The target is a protein from the gammaproteobacterial prophage PssSM-03, possibly a single domain: MSTVFDMDLFLTGVLTGSHTTRQRHLRQAKAIQTAIAERWQRDNPWTWQRKHLSWFLNHHLNQHTQSTRYYYLLTMQLLTRRLGKSWQFNL

The starting binder is a nanobody of 123 residues: QVQLVETGGGLVQPGGSLRLSCTASGFTFRYSYEYWVRQAPGKGLEWLSEISDDGGSTSYADSVKGRFTISRDNAKNTLYLQMNSLQPDDTAVYFCAKEAPPSPRSLDAELYWGQGTQVTVSS

The two are predicted to dock like this:
Amino acid sequence: MSTVFDMDLFLTGVLTGSHTTRQRHLRQAKAIQTAIAERWQRDNPWTWQRKHLSWFLNHHLNQHTQSTRYYYLLTMQLLTRRLGKSWQFNL
Amino acid sequence: QVQLVETGGGLVQPGGSLRLSCTASGFTFRYSYEYWVRQAPGKGLEWLSEISDDGGSTSYADSVKGRFTISRDNAKNTLYLQMNSLQPDDTAVYFCAKEAPPSPRSLDAELYWGQGTQVTVSS
């Protein structure tokens, strides 16, 4: 049985700021990973495309408040930066 | 100006309970994730709990899971921490905290804290 891609290790080099903020980013990144893996069977962010993150924000989170979606947008920007991409997302 | 004011601390015997409150002003409380952290004597800050803007999502450190409950009342701009089954190693100053918006140079925000409220668990 293969293990889930290590999101902690993946984000080590880009997580900065307070411990509290880093924990939120990591928890949210893992939620994104789980959702994309369940929908698209891609637990490795190096295989993700913009459409996977856009789907997460606009369809998976469609029942959440705009403020919660904004917090996830910040985590998605961190992921995009780690991937070396310049993707933009609309709330 | 952002202000967070913790109240409700005190001296309690082991096994006891306390409810902490944090009154917020100077920002739109209902849009913000909120946190409880604590600092025991001679120790660093320990993250305890997170609650989402509308209270729909909560998270806890393993050390307090099952004993502590975070909640919020957005109509009163107030964050709560219900602490049950308190033990001597829960003795600490407890702070509520919020993140600031990210700066142009960082995706991570600075934290704002209150002045804290002392909780002492001793027989």

The site is mostly helical and draws on two stretches of the target. One runs from T16 to Q28 and presents the positive charges of R24 and R27. The other runs from H64 to R81 and offers hydroxyls at T65, S67 and T68, followed by tyrosines and leucines. Residues are numbered sequentially along each chain, without an antibody numbering scheme. All structures and outcomes are computed rather than measured, with each effect coming from a comparison of predicted interfaces.

## Round 1: position 52

Changing S to N at position 52, in CDR2, gives a better predicted binder. The serine only grazes target T68, whereas the asparagine forms a hydrogen bond with it, probably thanks to its longer reach. The gain comes despite the loss of some CDR3 contacts with target T16, G17 and T21. This design becomes the running best.

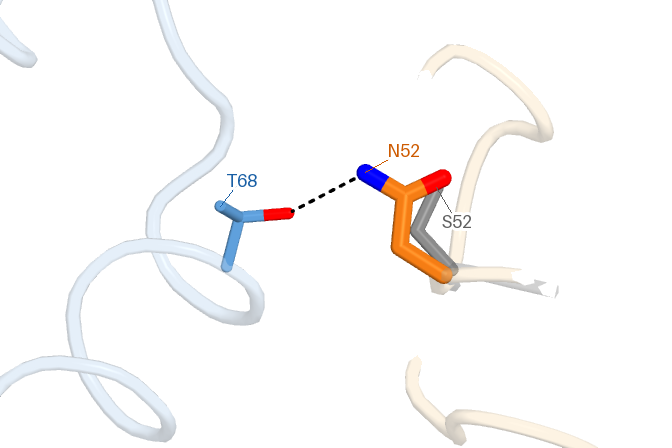
S to N at position 52 beside target T68, with the old side chain in gray, the new one in orange and the target in blue. Each close-up shows one of several predicted models, with close polar atoms joined by dashes; the text follows the consensus of the predictions, so the two can differ.

## Round 2: positions 99 and 107

With E to F at position 99 and L to N at position 107, the design is a far poorer predicted binder. In the running best, binder E99 forms a salt bridge with target R24, while binder L107 has no consistent contact. The variant cannot be placed reliably on the target. Losing the charge pair is the likelier cause, though the two mutations are not separated.

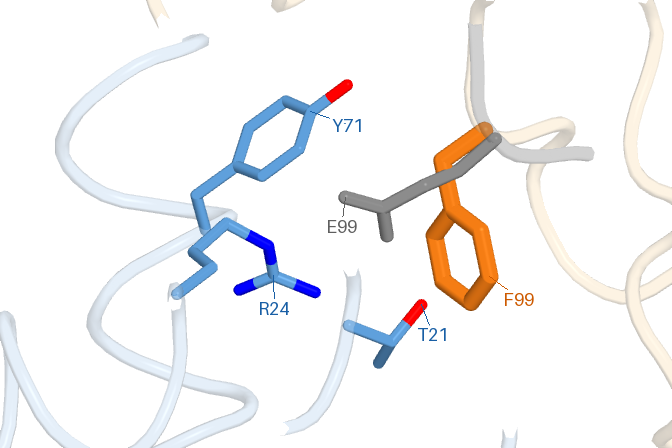
E to F at position 99, overlaid on the earlier design's pose, with target T21, R24 and Y71.

## Round 3: positions 57 and 101

S to D at position 57 and P to F at position 101 together make a better predicted binder. Position 57 trades a hydrogen bond to target R27 for a faint contact with target Y72, and neither residue at 101 engages the target consistently. These contacts do not explain the gain. Both mutations join N52 in the running best.

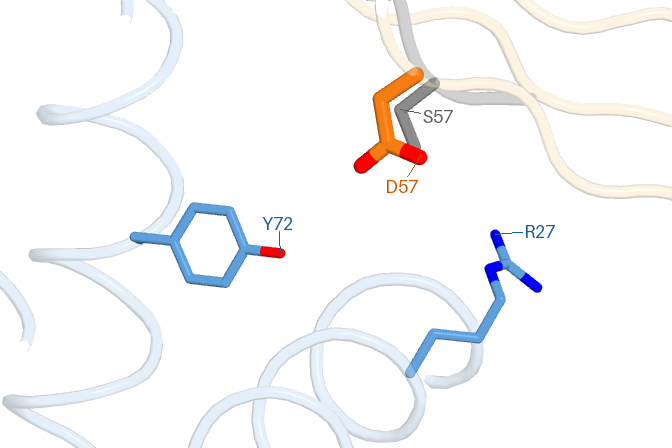
S to D at position 57, with target R27 and Y72.

## Round 4: positions 32 and 56

Pairing S to A at position 32 with G to S at position 56 leaves predicted binding about the same. Either residue at 32 merely brushes target Y71, and the new serine at 56 just reaches target H64. Binder D57 gains a salt bridge to target R27 without a clear net benefit. Neither mutation is kept.

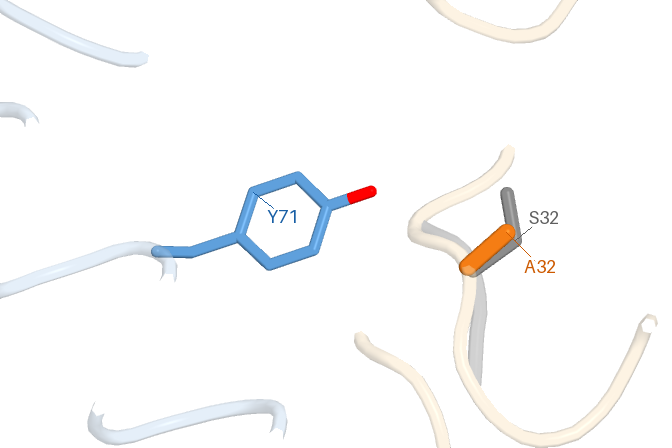
S to A at position 32, with target Y71.

## Round 5: positions 31 and 55

Y to D at position 31, combined with G to S at position 55, yields a poorer predicted binder. The aspartate replaces glancing contacts with target S67 and Y71 by a hydrogen bond to S67. Position 55 has no stable target contact in either form. Glycine permits backbone angles that serine resists, so strain in CDR2 is possible, but the contacts do not account for the loss.

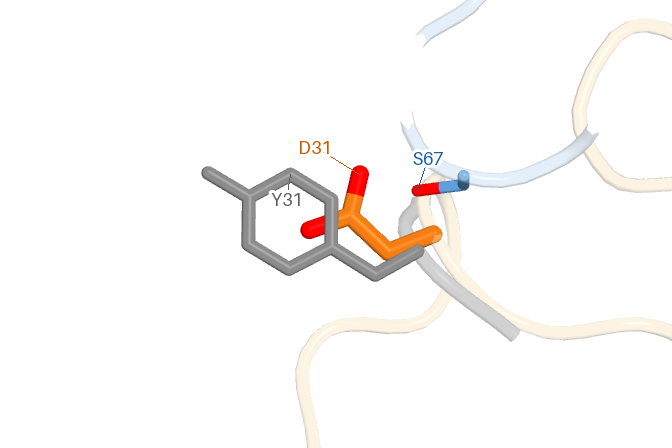
Y to D at position 31, with target S67.

## Round 6: positions 33 and 35

The design carrying Y to M at position 33 and Y to N at position 35 is a much poorer predicted binder. Binder Y33 lies against target R24 and Y71 and hydrogen bonds to target Q28. Methionine keeps that packing and a backbone hydrogen bond with Y71, but loses the bond to Q28. At 35, asparagine still meets target T20.

Elsewhere, binder W47, E50 and P102 lose contacts with target T20, R24 and Y70, respectively. One or both rings may therefore help seat the surrounding interface.

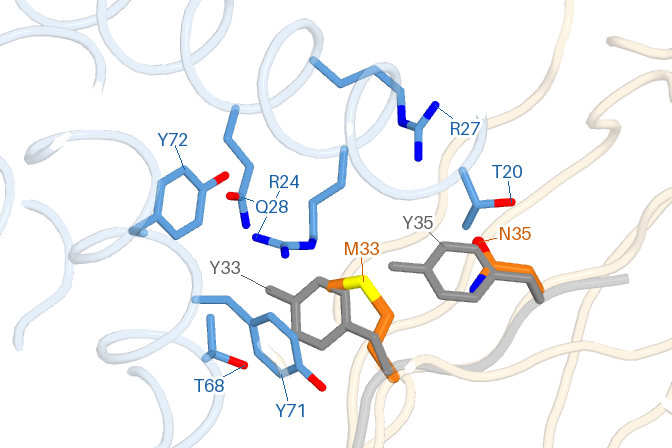
Y to M at position 33 and Y to N at position 35, with target residues including T20, R24, Q28 and Y71.

## Round 7: position 30

R to S at position 30 produces a comparable predicted binder. Neither side chain holds a contact with the target, which probably explains why removing a large, charged group matters so little. The running best stays as it is.

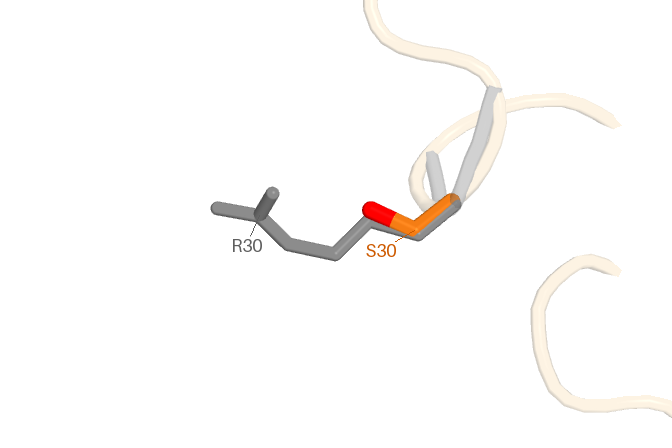
R to S at position 30, with no target residue near enough to draw.

## Round 8: positions 31 and 52

When Y to D at position 31 accompanies N to S at position 52, the result is a poorer predicted binder. Binder D31 rests against target S67 and hydrogen bonds to it, and binder D53 gains packing with target T68. However, the hydrogen bond from position 52 to T68 disappears. Since round 1 favors asparagine on its own, this reversal probably contributes to the decline.

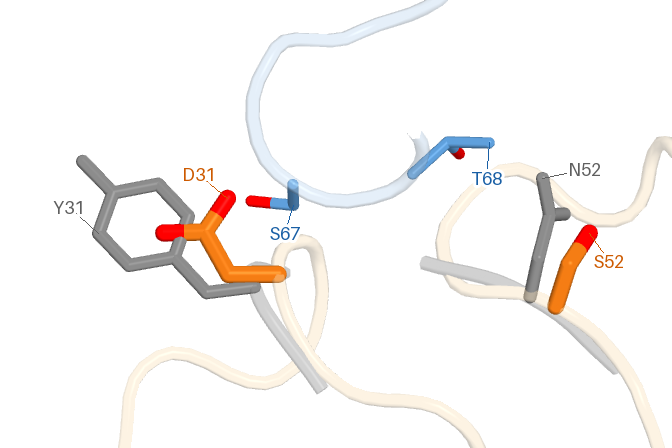
Y to D at position 31 and N to S at position 52, with target S67 and T68.

## Round 9: positions 35 and 107

Y to F at position 35 plus L to D at position 107 makes a far poorer predicted binder. Phenylalanine retains the contact with target T20 and adds one with target R24. The aspartate sits against target T16 and forms a backbone hydrogen bond with it, where leucine only skims it.

Binder R105, however, now lies near target R81. Repulsion between these positive charges, the cost of stripping water from the aspartate, or the missing tyrosine hydroxyl could outweigh the added contacts.

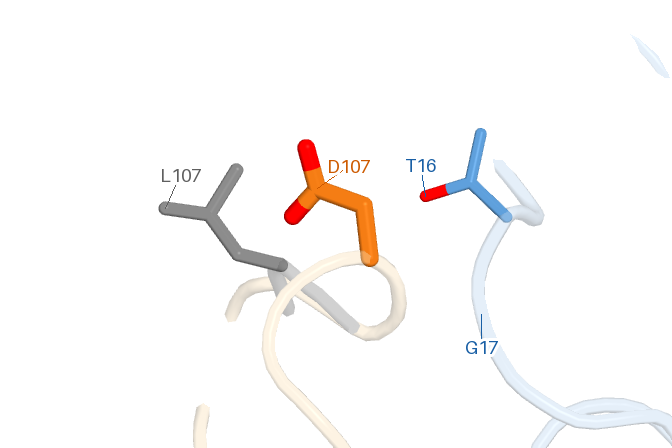
L to D at position 107, with target T16 and G17.

## Round 10: positions 52 and 103

After N to S at position 52 and S to D at position 103, the nanobody is a much poorer predicted binder. Position 52 again loses its hydrogen bond to target T68. Either residue at 103 lightly touches target Y70 and L74, and binder P102 gains packing against L74. An unpaired charge beside this largely nonpolar patch may add to the cost of losing the asparagine.

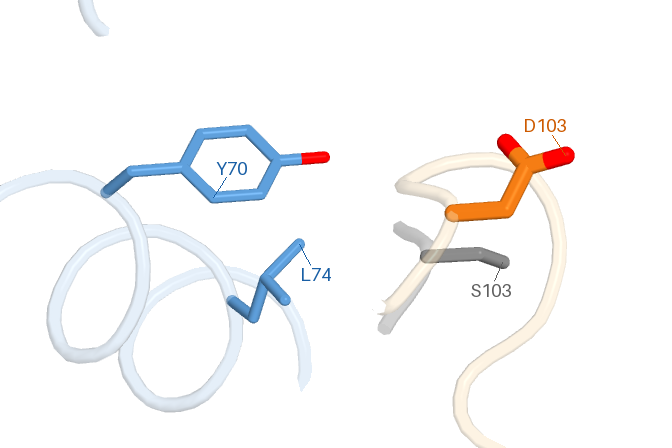
S to D at position 103, with target Y70 and L74.

## Round 11: positions 31 and 106

Combining Y to D at position 31 with S to N at position 106 gives a better predicted binder. Binder D31 again hydrogen bonds to target S67, while position 106 has no persistent contact before or after. Target T21 gains a backbone hydrogen bond with binder A109 and loses its hydrogen bond with binder E99. This round alone cannot assign the credit. Both mutations enter the running best.

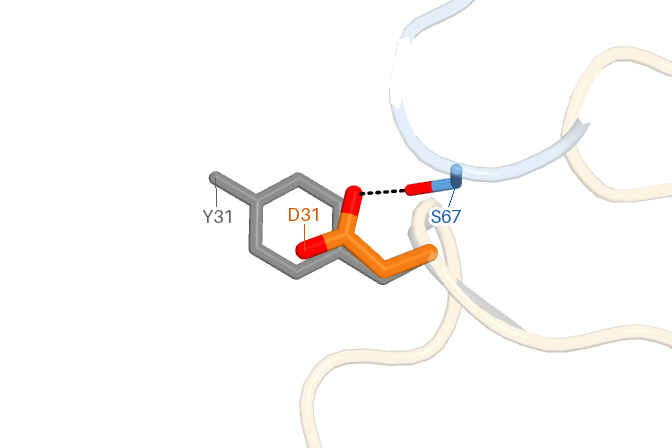
Y to D at position 31, beside target S67.

## Round 12: position 31

Reverting D to Y at position 31 gives an about equally good predicted binder. The hydrogen bond to target S67 gives way to light contacts with S67 and Y71, and binder W47 and E50 no longer pack against target R27. The running best keeps D31.

With position 31 nearly neutral, the gain in round 11 probably comes from N106, perhaps through the shape of CDR3. The same reasoning points to the partner mutations for the losses in rounds 5 and 8.

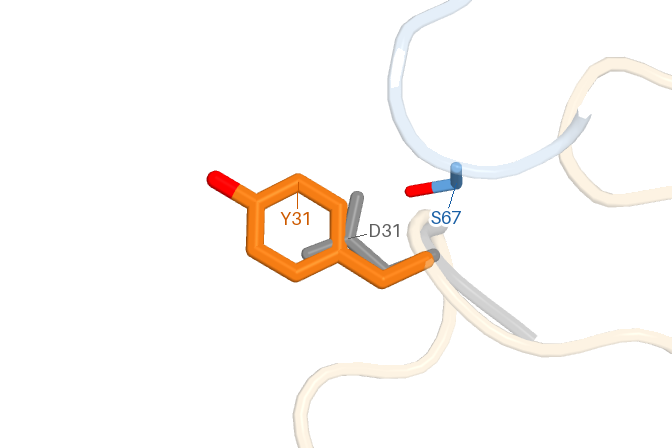
D to Y at position 31, with target S67.

## Round 13: positions 31 and 99

D to T at position 31 and E to L at position 99 leave a far poorer predicted binder. Beforehand, binder D31 bonds to target S67, while binder E99 lies against target T21 and R24 and pairs with the arginine's charge. Afterwards, no trustworthy pose emerges. Since the S67 bond appears dispensable, leucine's inability to form the salt bridge is the stronger suspect.

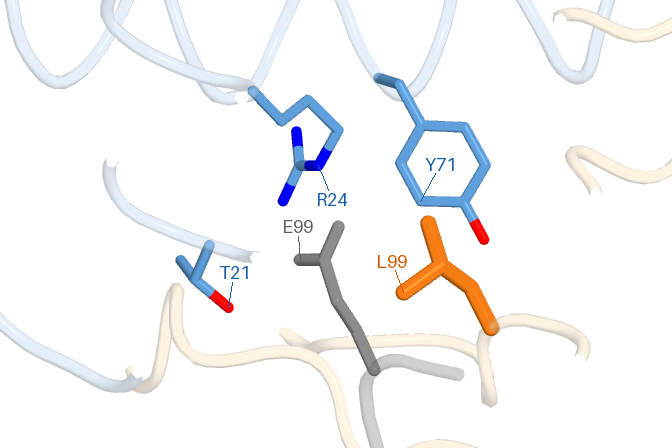
E to L at position 99, overlaid on the earlier design's pose, with target T21, R24 and Y71.

## Round 14: positions 33 and 109

With Y to V at position 33 and A to S at position 109, the design is a much poorer predicted binder. Valine preserves the contacts with target R24 and Y71 but loses the hydrogen bond to target Q28. Position 109 keeps its backbone bond to target T21.

Binder D108 gains contact with target G17, but binder W47, E50 and E99 lose packing against the target's arginines. The parallel with round 6 suggests that position 33 needs tyrosine's bulk and hydroxyl.

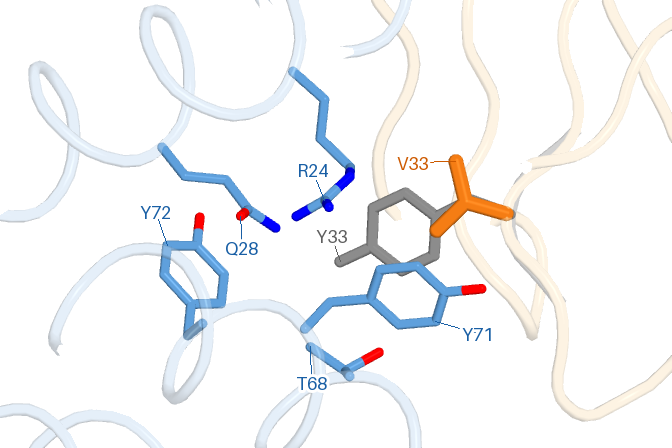
Y to V at position 33, with target R24, Q28, T68, Y71 and Y72.

## Round 15: positions 32 and 105

S to A at position 32 together with R to D at position 105 leaves predicted binding essentially unchanged. Position 32 still grazes target Y71. Position 105 has no lasting contact with either charge, which may be why the swap is tolerated, even as binder W47 and E50 lose packing against target R27. Neither mutation is carried forward.

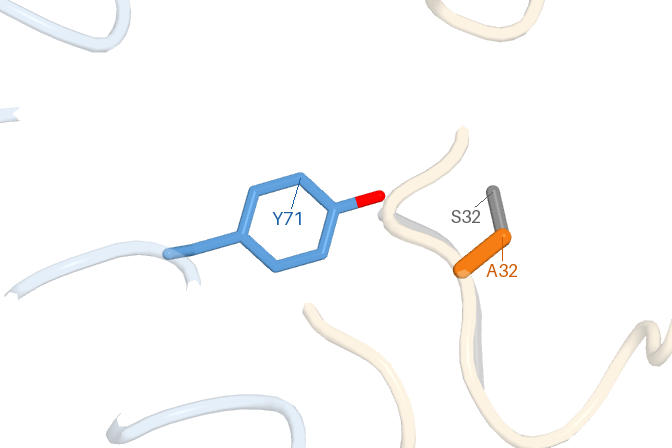
S to A at position 32, beside target Y71.

## Round 16: positions 99 and 102

E to G at position 99 and P to W at position 102 produce a far poorer predicted binder. Glycine removes the side chain that pairs with target R24. Bulky tryptophan replaces a proline that rests on target Y71 and makes a backbone hydrogen bond to target Y70. The variant's placement is too uncertain to read new contacts, and either mutation could be responsible.

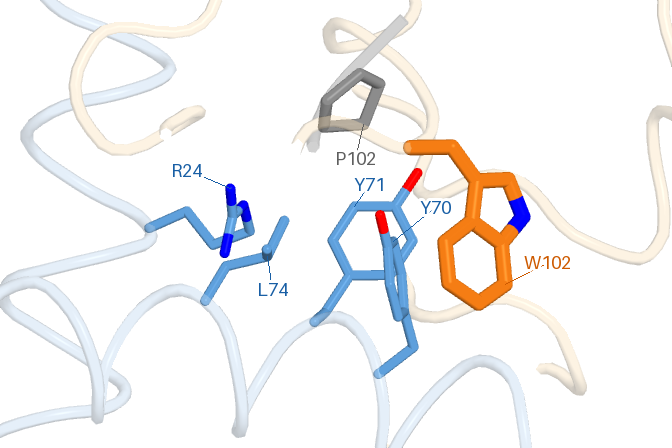
P to W at position 102, overlaid on the earlier design's pose, with target R24, Y70, Y71 and L74.

## The final design and what the target wants

The overall best is the design from round 11: QVQLVETGGGLVQPGGSLRLSCTASGFTFRDSYEYWVRQAPGKGLEWLSEINDDGGDTSYADSVKGRFTISRDNAKNTLYLQMNSLQPDDTAVYFCAKEAFPSPRNLDAELYWGQGTQVTVSS

It carries N52, D57, F101, D31 and N106. It is a far better predicted binder than the starting nanobody, and its interface is modelled with confidence.

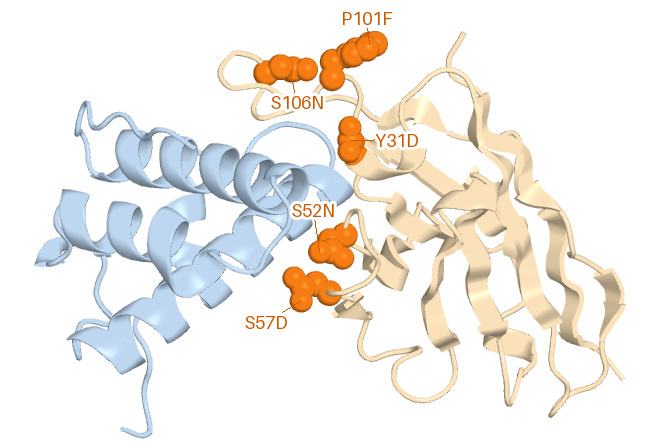
The final complex, with the target in pale blue, the binder in pale orange and the side chains that differ from the start as orange spheres.

The predictions favor acidic partners for the target's central arginines: binder E99 for R24 and binder E50 for R27. Beside them, they favor tyrosine at binder position 33, spanning target R24, Q28 and Y71, and at 35, against target T20. The evidence for positions 33, 35 and 99 comes from paired mutations, and that for E50 from contacts alone.

The target's hydroxyls at T65 and T68 suit short polar side chains, with binder N52 the clearest single gain and binder D53 bonding alongside it. The target's Y71, L74 and L78 suit nonpolar partners, supplied by binder P102, P104 and L107. Binder positions 30, 31, 32, 56 and 105 tolerate the replacements in the neutral rounds, and N106 suggests that a residue can help without a direct contact.

The predictions argue against removing the charge at binder position 99, replacing the tyrosines at 33 and 35, or returning 52 to serine. More tentatively, they disfavor serine in place of glycine at 55, and aspartate at 103 or 107, near the target's nonpolar patch.